Q: A histidine sits between a methionine and a pair of glycines in a loop of the target, an Imm27 family immunity protein from Rufibacter sediminis. How does the starting antibody Fv meet it?

Target: MRSLYKISLSGRMKLKKEEKELIGHWRVDGMLMKLDDVSQRIKELTESHLLKIATDESGWKVLYKDQEDGRFWELVYSESQMHGGGAPTLVHLSEAEAKESYMVVS

Starting heavy and light chains: VH: QVQLQESGPGLVKPSETLSLTCSVSGGSISGYNWTWIRQPPGKGLEWVGYIFGDGRSKYNPSLKSRITISVAPSKNHFSLELTSMTAADTAVYYCARARGADEPPISYWGQGTLVTVSS VL: DIVMTQSPVSLPVTPGEPASISCNSSQSLQYSEDITFLDWYLQKPGQSPKLMIYLASFRAFGVPDRFSGSGSGTDFTLKISRVEAEDVGVYYCMQDYESPITFGPGTRVDIK

Here is the predicted structure of the unmutated complex.
């Protein structure tokens, strides 16, 4: 057993210039509830690629930065009232939006 | 195998704060969602709220300003604080692990602890 | 909040005969074609609730095949094909579609 599966496909670990939003959903696989492939990619990006900058007061929104190109991304749970707090969404923010929402100034 | 156990006082005076702890053994508290549920004697079940291992929480709006649920990862515990207790809060309080993604179809509940509000 | 109702309130049964419990939700619990967030629990006397059916129709681990769940949208049924003495207790439906998580008021199953 090799650890190659720990190295995500390069396309999964990069956010393309045209991408603005990744939206996760719940799905079923056999008898199990699962988060879909987009949700898993969001998890991998936020754990391994994106730099965590700040969390909002509620803890339900988290600001990240892609250090390869300087873009900001926000992890949100748009349907946080849904089962399990809902599936994740990763949304691009402009620098101005990030500064306004997260007090990332100096 | 994961086991949950509630602990805390069985008697609380009116207007005082209930403080309950759920101890988790046989598994880590991190990475999972944890729930408090209560049942008044002879009545049905009422969800109190939940907390994720990362600190995100949701509370029942009927109790909203009176609830605080927290995690203590270093002790493998999560807890419930319920303020301004009244007779209506007398119930058996259960802690439970909420089912999440990729989890087997098994429920994990504590045995429950009776909390009585009396002067 | 999603209001859950159940009928009957009490269900006296004769061992070996079938039983049926209804649950209704005030709004649809259907997330997708394959996912309906409706669970059934059994609380035996003096015990904590135990999961019987999840996602409306799947049996939890260790649940005998005499138990089945059906329904989608807002109307749900738990059936026991042949009731046994160990099936006595209170059955609750529960929606896990959105917070606040809510339970039905319960159906008490007793041997008559």
């Amino acid at each position: 057993m090799r650890s190659l599966y720990k190295i995500s496909l390069s396309g999964r670990m990069k956010l393309k210039k045209e991408e603005k939003e990744l939206i996760g959903h719940w799905r079923v696989d056999g008898m199990l509830m699962k988060l879909d492939d987009v949700s898993q990619r969001i998890k991998e990006l936020t754990e391994s690629h994106l730099l965590k900058i700040a969390t909002d007061e509620s803890g339900w929104k988290v600001l990240y930065k892609d250090q390869e190109d300087g873009r900001f991304w926000e992890l949100v749970y748009s349907e946080s009232q849904m089962h399990g707090g809902g599936a994740p969404t990763l949304v691009h923010l402009s620098e101005a939006e990030a500064k306004e929402s997260y007090m990332v100034v100096s | 195998q994961v086991q949950l156990q509630e602990s805390g006082p069985g008697l609380v005076k009116p207007s005082e704060t209930l403080s309950l702890t759920c101890s988790v053994s046989g598994g880590s508290i991190s990475g999972y969602n944890w729930t408090w549920i209560r049942q008044p004697p002879g009545k049905g079940l009422e969800w109190v709220g939940y907390i994720f291992g990362d600190g995100r929480s949701k509370y029942n709006p009927s109790l909203k300003s009176r609830i605080t649920i927290s995690v203590a990862p270093s002790k493998n515990h999560f807890s419930l604080e319920l303020t301004s207790m009244t007779a209506a809060d007398t119930a058996v309080y259960y802690c439970a692990r909420a089912r999440g993604a990729d989890e087997p179809p098994i429920s994990y509940w504590g045995q429950g602890t009776l909390v009585t509000v009396s002067s | 909040d999603i209001v859950m109702t159940q009928s009957p309130v009490s269900l006296p049964v004769t061992p070996g005969e079938p039983a049926s419990i209804s649950c209704n939700s005030s709004q649809s619990l259907q997330y997708s074609e394959d996912i309906t967030f409706l669970d059934w629990y059994l609380q035996k006397p003096g015990q904590s609730p135990k999961l019987m059916i999840y996602l409306a129709s799947f049996r939890a681990f260790g649940v005998p095949d005499r138990f089945s769940g059906s329904g989608s949208g807002t109307d749900f049924t738990l059936k026991i094909s042949r009731v046994e003495a160990e099936d006595v207790g209170v059955y609750y439906c529960m929606q896990d579609y959105e917070s606040p998580i809510t339970f039905g008021p319960g159906t008490r199953v007793d041997i008559k």

A: That residue, His83, lies against light CDR-L3, while heavy CDR-H2 covers the target's Trp60 and light CDR-L1 its Trp26 and Met33. Numbering is sequential along each chain; binder residues are marked heavy or light, and unmarked ones are the target's. All structures and binding outcomes here are computed predictions, not experimental measurements.

Q: In the first trial, is this binder improved by heavy R56H + heavy D102E?

A: It appears not; predicted binding worsens greatly. Heavy Arg56 lay against Gly59, Trp60 and Tyr77, and heavy Asp102 formed a salt bridge with Lys34. Histidine shortens the reach at one site and glutamate lengthens it at the other, but the variant cannot be placed reliably, so the cause is uncertain.

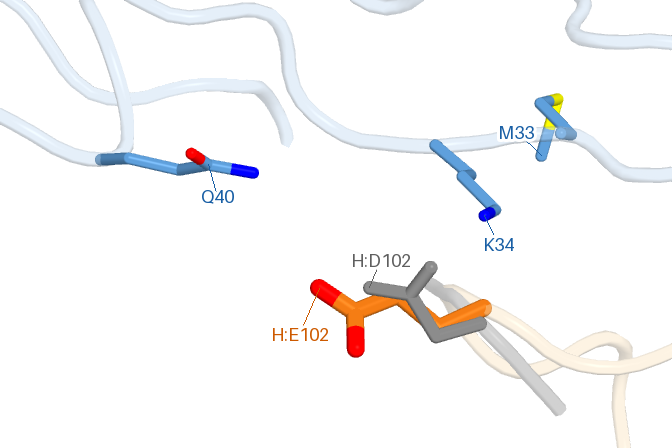
Heavy D102E near Met33, Lys34 and Gln40, with the old side chain gray, the new one orange and target residues blue. Here and below, any dashes link polar atoms that lie close in one sampled model; only those that persist from model to model count as bonds in the text.

Q: Is the heavy F52Y + heavy R56E variant predicted to bind less well than the best design so far?

A: Yes, much weaker binding is predicted, with no dependable pose. Heavy Phe52 covered Trp60, Gly84 and Gly85, and tyrosine keeps its ring. Reversing the charge at heavy 56 is the likelier problem, since arginine suits aromatic neighbours better than glutamate does.

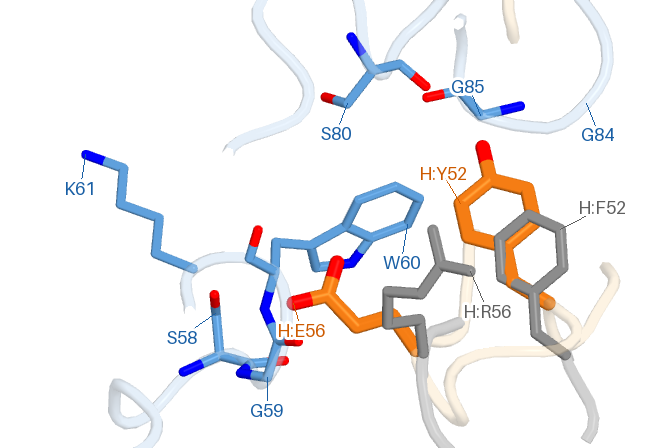
Heavy R56E + heavy F52Y laid onto the earlier pose, near Trp60, Gly84 and Gly85.

Q: Characterise the effect of light Y31F + light S99R.

A: Strongly unfavourable: predicted binding suffers. Light Tyr31 hydrogen-bonded to the Trp26 backbone, which phenylalanine's side chain cannot do. Light Ser99 paired backbone to backbone with Gln81, where arginine might be crowded. The model is too uncertain to separate these explanations.

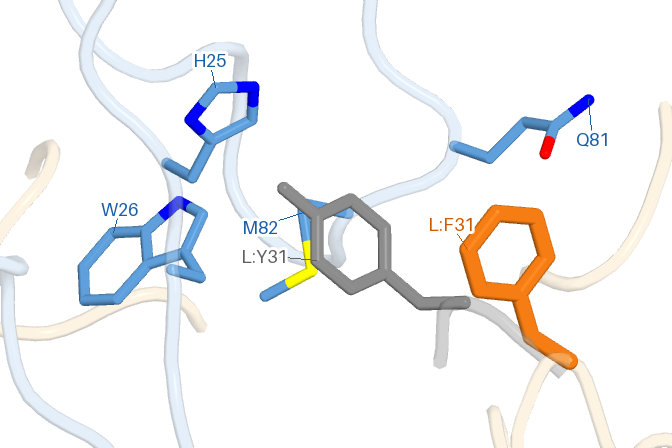
Light Y31F near Trp26, Gln81 and Met82.

Q: Is the binder improved by heavy R56Y + light R59K + light D96Q + light S99Y?

A: It appears not; predicted binding falls sharply, and no credible pose emerges. Light Arg59 only grazed Met31, but the other replacements disturb residues contacting Trp60, His83 and Gln81. Glutamine at light 96, longer and uncharged, may not reproduce aspartate's hydrogen bond to His83.

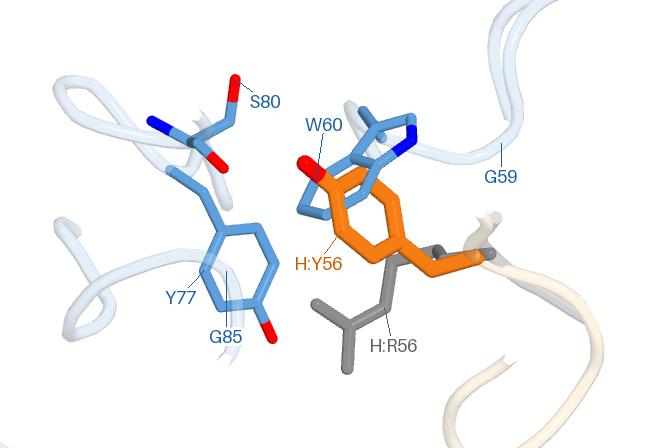
Heavy R56Y laid onto the earlier pose, near Gly59, Trp60 and Tyr77.

Q: Would one anticipate lower predicted affinity from heavy Y50S + heavy E103K?

A: Yes, weaker binding is predicted. Heavy Tyr50 hydrogen-bonded to the Gly85 backbone, whereas serine, probably too short, makes no lasting contact. Heavy 103 stays peripheral. The pose shifts, and heavy Lys58 loses Ser80.

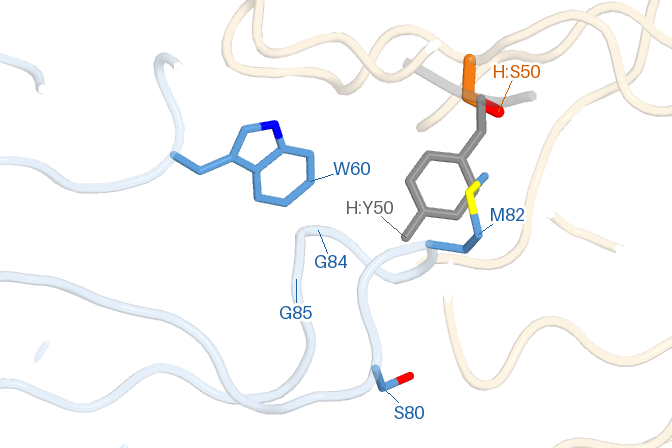
Heavy Y50S near Trp60, Gly84 and Gly85.

Q: Characterise the effect of heavy F52M + light F37D.

A: Neutral: predicted binding is about the same, so the starting design stays. Heavy Met52 retains Gly84 and Gly85 but loses Trp60, which heavy Tyr50 picks up in a shifted pose. Light Asp37 gives up the ring's packing against Met33 and His83. The contacts do not fully explain why this costs so little.

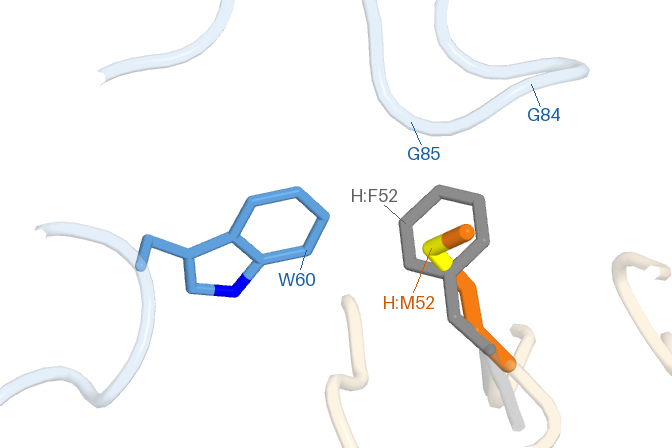
Heavy F52M near Trp60, Gly84 and Gly85.

Q: Is the binder improved by heavy P104E + light I101Y?

A: It appears so: predicted binding improves, and both replacements are carried forward. Light Ile101 had no stable contact, but tyrosine reaches the Gly84 backbone with a hydrogen bond. Heavy 104 loses a faint touch on Leu32, and heavy Asp102 its salt bridge. The new bond plausibly explains the gain, though neither replacement is tested alone.

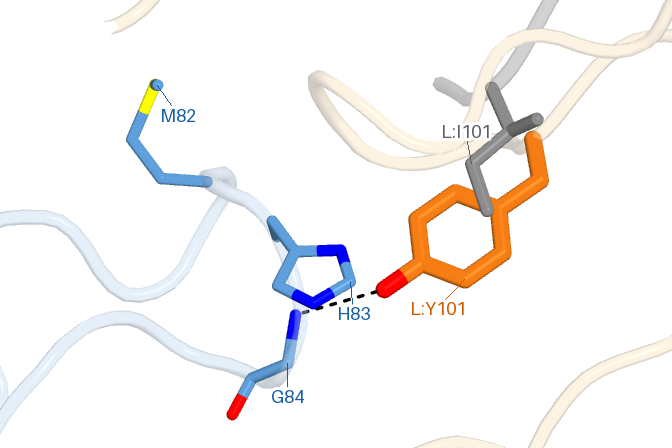
Light I101Y near Met82, His83 and Gly84.

Q: Is weaker binding predicted for heavy Y50E + heavy F52W + light F37L + light F58I?

A: Yes, far weaker binding is expected. These aromatic residues contacted Gly85, Gly84, Met33 and His83, and Met31, respectively. Changing their shapes together may spoil the fit, but the variant's placement is too doubtful to show how.

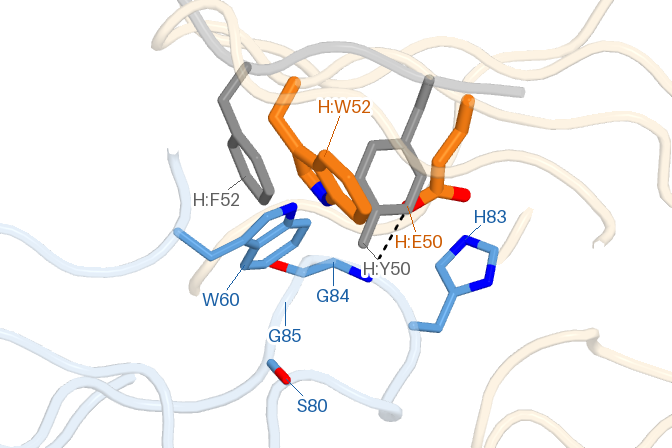
Heavy F52W + heavy Y50E near Trp60, Gly84 and Gly85.

Q: Characterise the effect of heavy G100V + heavy D102G.

A: Favourable: predicted binding improves, making this the best design so far. Heavy Val100 brushes His83 and Gly84, where glycine made no steady contact, and heavy Gly102 only skims Met33. The larger changes lie elsewhere: the pose shifts, heavy Ala101 gains Met33 and a backbone hydrogen bond to His83, and light Tyr31 settles against Met33. A reshaped CDR-H3 may outweigh the loss of heavy Tyr50's bond to Gly85.

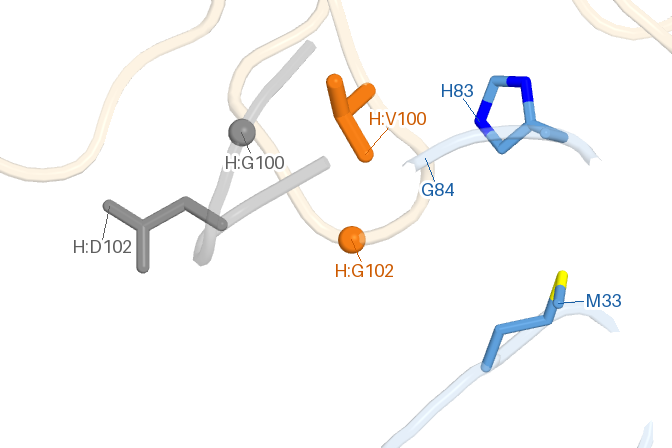
Heavy D102G + heavy G100V near Met33, His83 and Gly84, with the old binder laid onto the new pose.

Q: Is the binder improved by heavy Y50Q + heavy G102R + light Y31F + light F37I?

A: It appears not; predicted binding drops steeply, leaving no trustworthy pose. Heavy Tyr50 had been resting on Trp60, light Tyr31 on Val28 and Met33, and light Phe37 on Met33 and His83. Lost aromatic surface or arginine's bulk in CDR-H3 could each contribute.

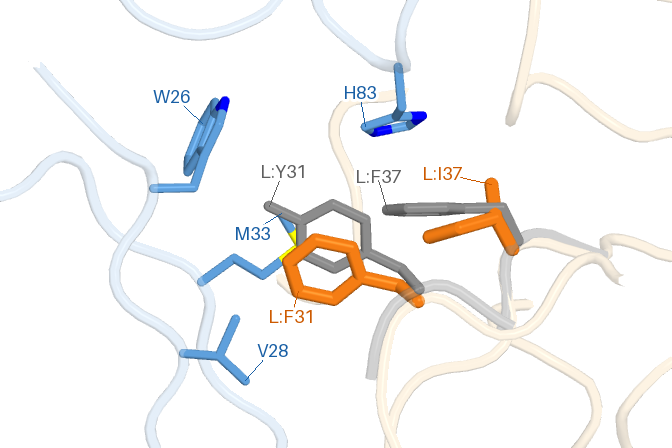
Light Y31F + light F37I laid onto the earlier pose, near Val28, Met33 and His83.

Q: Would one anticipate lower predicted affinity from heavy G102I + light Y31N + light S32T + light F37D?

A: Yes, much weaker binding is predicted, and the pose is unresolved. Light Ser32 hardly met Val28, but both light-chain rings against Met33 become small polar groups, poor partners for methionine. Light F37D was tolerated in an earlier design, so it need not be the cause.

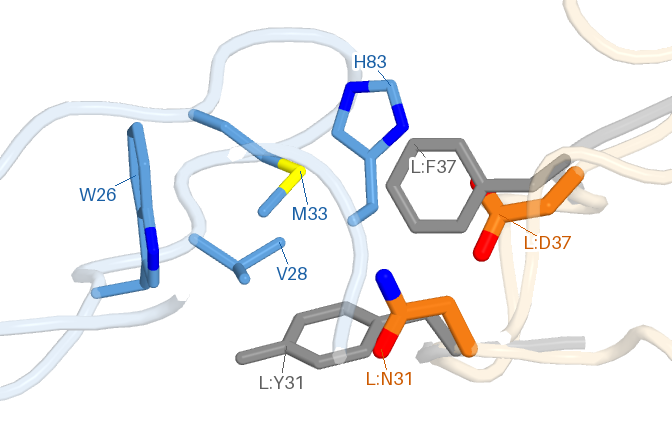
Light Y31N + light F37D laid onto the earlier pose, near Val28, Met33 and His83.

Q: Characterise the effect of heavy F52Y + heavy S57A + light Y97L + light E98K.

A: Favourable: predicted binding improves, and all four are kept. Heavy Tyr52 adds a hydrogen bond to the Gly84 backbone while preserving the ring's packing, and heavy Tyr50 regains Gly85. Heavy Ala57 keeps its backbone bond to Trp60 but not to Ser58. Light Leu97 preserves the Met82 and His83 contacts, and light Lys98 holds Met82 while releasing Gln81. Credit cannot be divided, but heavy F52Y's presence here points suspicion at heavy R56E in their earlier pairing.

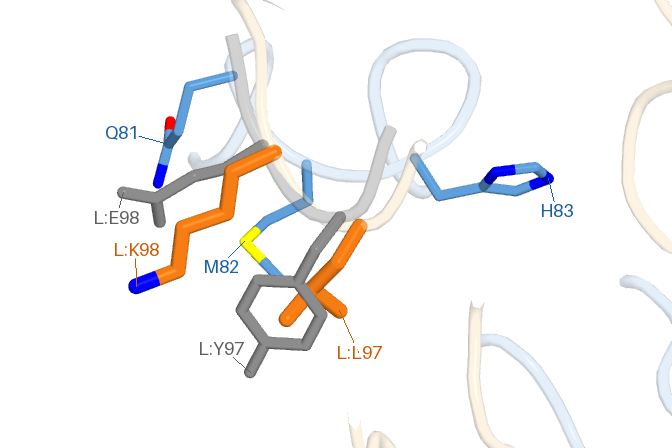
Light Y97L + light E98K near Gln81, Met82 and His83.

Q: Is the binder improved by heavy R56F + light F37S?

A: It appears not; predicted binding is far poorer, with no reliable placement. Serine removes the ring against Met33 and His83, and phenylalanine replaces the arginine against Trp60 and Tyr77. Histidine, glutamate, tyrosine and phenylalanine at heavy 56 all accompany large predicted losses, suggesting a need for arginine's reach and charge, although each comes with other replacements.

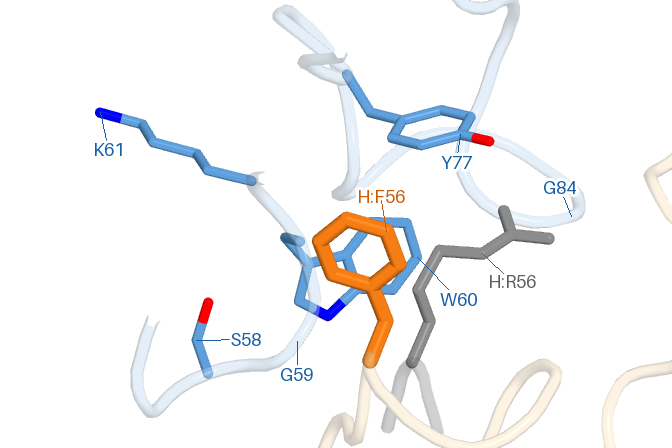
Heavy R56F laid onto the earlier pose, near Gly59, Trp60 and Tyr77.

Q: Is weaker binding expected from heavy A101T + heavy P105I + light F58N + light D96S?

A: Yes, weaker binding is predicted. Heavy Ala101 nestled against Trp26 and Met33, its backbone bonded to His83; threonine merely grazes Met33, perhaps because its branch does not fit. Light Ser96 keeps the His83 bonds, light Asn58 still meets Met31, and heavy 105 stays off the target, so heavy 101 is the leading suspect.

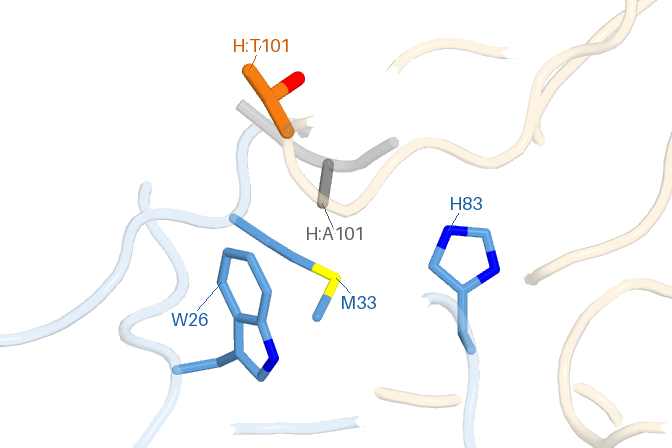
Heavy A101T near Trp26, Met33 and His83.

Q: Characterise the effect of heavy Y52N + heavy G102D.

A: Strongly unfavourable: predicted binding suffers. Heavy Asn52 loses Gly84 and scarcely reaches Trp60. Heavy Asp102 regains its starting contacts with the Met33 backbone and Lys34, but the pose shifts, costing heavy Ala101 its His83 bond and light Tyr31 its hold on Val28 and Met33. The recovered contacts apparently do not compensate.

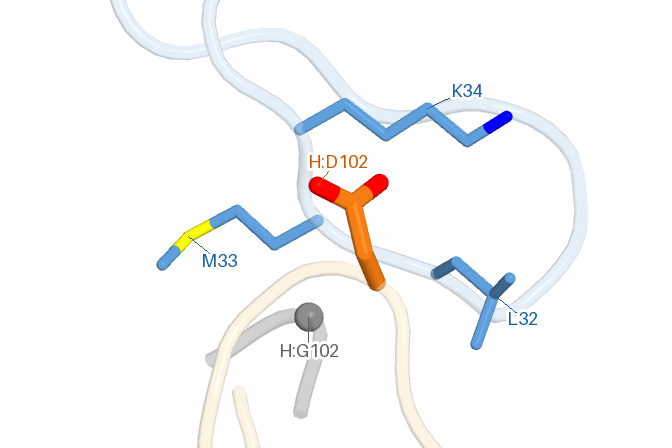
Heavy G102D near Leu32, Met33 and Lys34.

Q: Is the binder improved by heavy K58A + light I35T + light D96N + light Y101G?

A: It appears not; predicted binding worsens considerably. Heavy Ala58 loses lysine's packing against Trp60 and hydrogen bond to Ser80. Light Thr35 loses Met31, light Asn96 touches His83 without bonding, and light Gly101 gives up Gly84. New contacts with His83 form in the shifted pose, but seemingly cannot offset these losses.

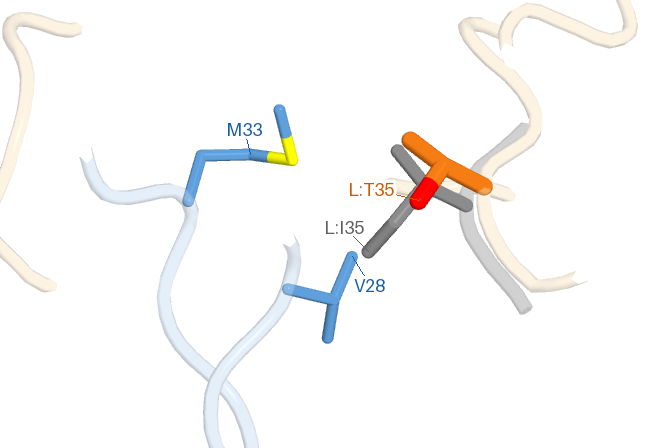
Light I35T near Val28 and Met33, with the old binder laid onto the new pose.

Q: Would one anticipate lower predicted affinity from heavy K58F + light K98R?

A: Yes, far weaker binding is predicted. Light Arg98 meets Met82 as lysine did. Heavy Phe58 contacts Trp60 and Gln81 but cannot hydrogen-bond to Ser80, and heavy Tyr50 loses Trp60 and Gly85. Together with the alanine variant, this suggests heavy 58 needs both length and a polar tip.

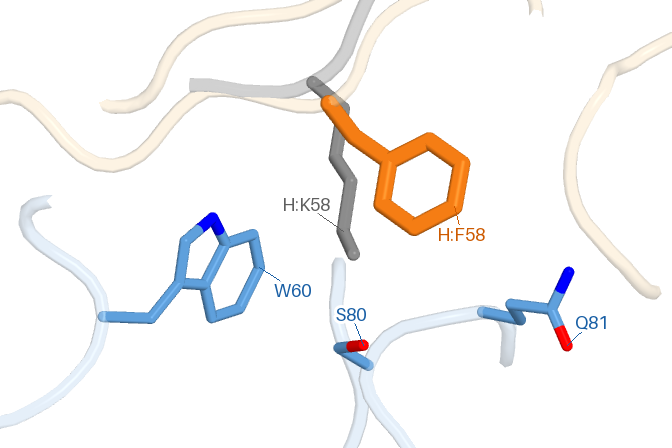
Heavy K58F near Trp60, Ser80 and Gln81.

Q: Characterise the effect of heavy Y50I + heavy Y52I + heavy G102N + light D34E.

A: Strongly unfavourable: predicted binding suffers. The isoleucines find hydrophobic contacts, including Met82 and Trp60, but lack the hydroxyls that bonded to Gly85 and Gly84. Light Glu34 trades Gly30 for Val28. Heavy Asn102 engages Met33 and Lys34 much as aspartate did, and again the pose shifts and heavy Ala101 loses His83.

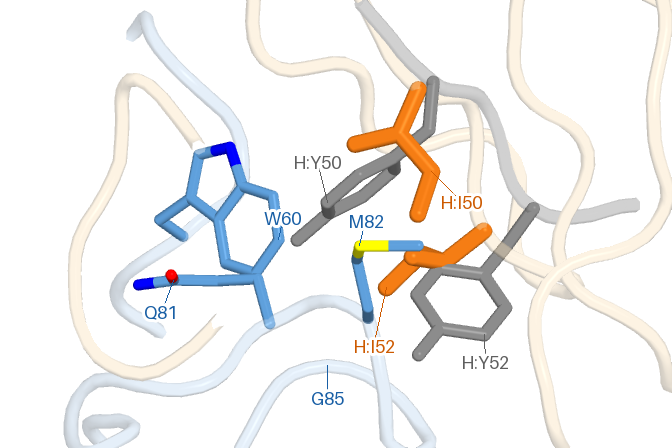
Heavy Y50I + heavy Y52I near Trp60, Met82 and Gly85, with the old binder laid onto the new pose.

Q: Which design is best overall?

A: The one carrying heavy F52Y + S57A + G100V + D102G + P104E and light Y97L + E98K + I101Y. It is predicted to bind far better than the start, with a confidently modelled interface in which heavy Val100 rests against Trp26.

Final heavy and light chains: VH: QVQLQESGPGLVKPSETLSLTCSVSGGSISGYNWTWIRQPPGKGLEWVGYIYGDGRAKYNPSLKSRITISVAPSKNHFSLELTSMTAADTAVYYCARARVAGEEPISYWGQGTLVTVSS VL: DIVMTQSPVSLPVTPGEPASISCNSSQSLQYSEDITFLDWYLQKPGQSPKLMIYLASFRAFGVPDRFSGSGSGTDFTLKISRVEAEDVGVYYCMQDLKSPYTFGPGTRVDIK

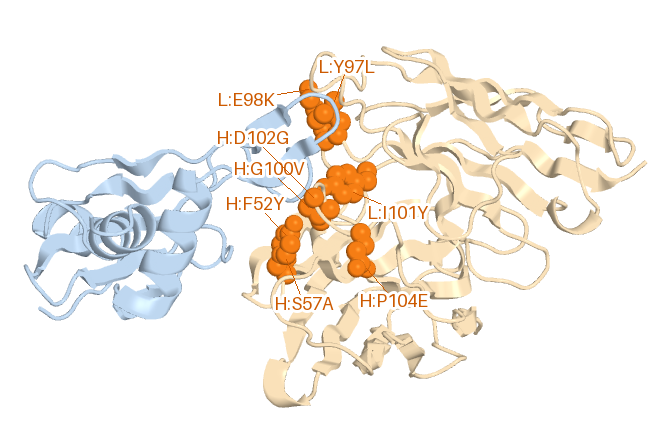
The final complex, with the target pale blue, the binder pale orange and side chains differing from the start as orange spheres.

Q: What does this target want from a binder?

A: The predictions favour hydrogen bonds along the loop from Gln81 to Gly85. Tyrosines at heavy 50, heavy 52 and light 101 reach the glycine backbones. His83 pairs with aspartate at light 96, where serine also bonds, and with the backbones of light 97 and heavy 101; light Ser99 holds Gln81. Around Trp60, the models prefer long, positively charged heavy Arg56 and Lys58. The patch of Trp26, Val28 and Met33 suits light Tyr31 and Ile35 and a compact Val100, Ala101, Gly102 stretch in the heavy chain, with light Phe37 alongside but apparently less essential.

Since the replacements come in groups, individual preferences remain inferences. The predictions argue against replacing heavy Arg56, heavy Lys58 or light Tyr31, stripping the tyrosines from the glycine loop, enlarging light 99 or heavy 101 and 102, and pursuing Lys34 at the expense of His83.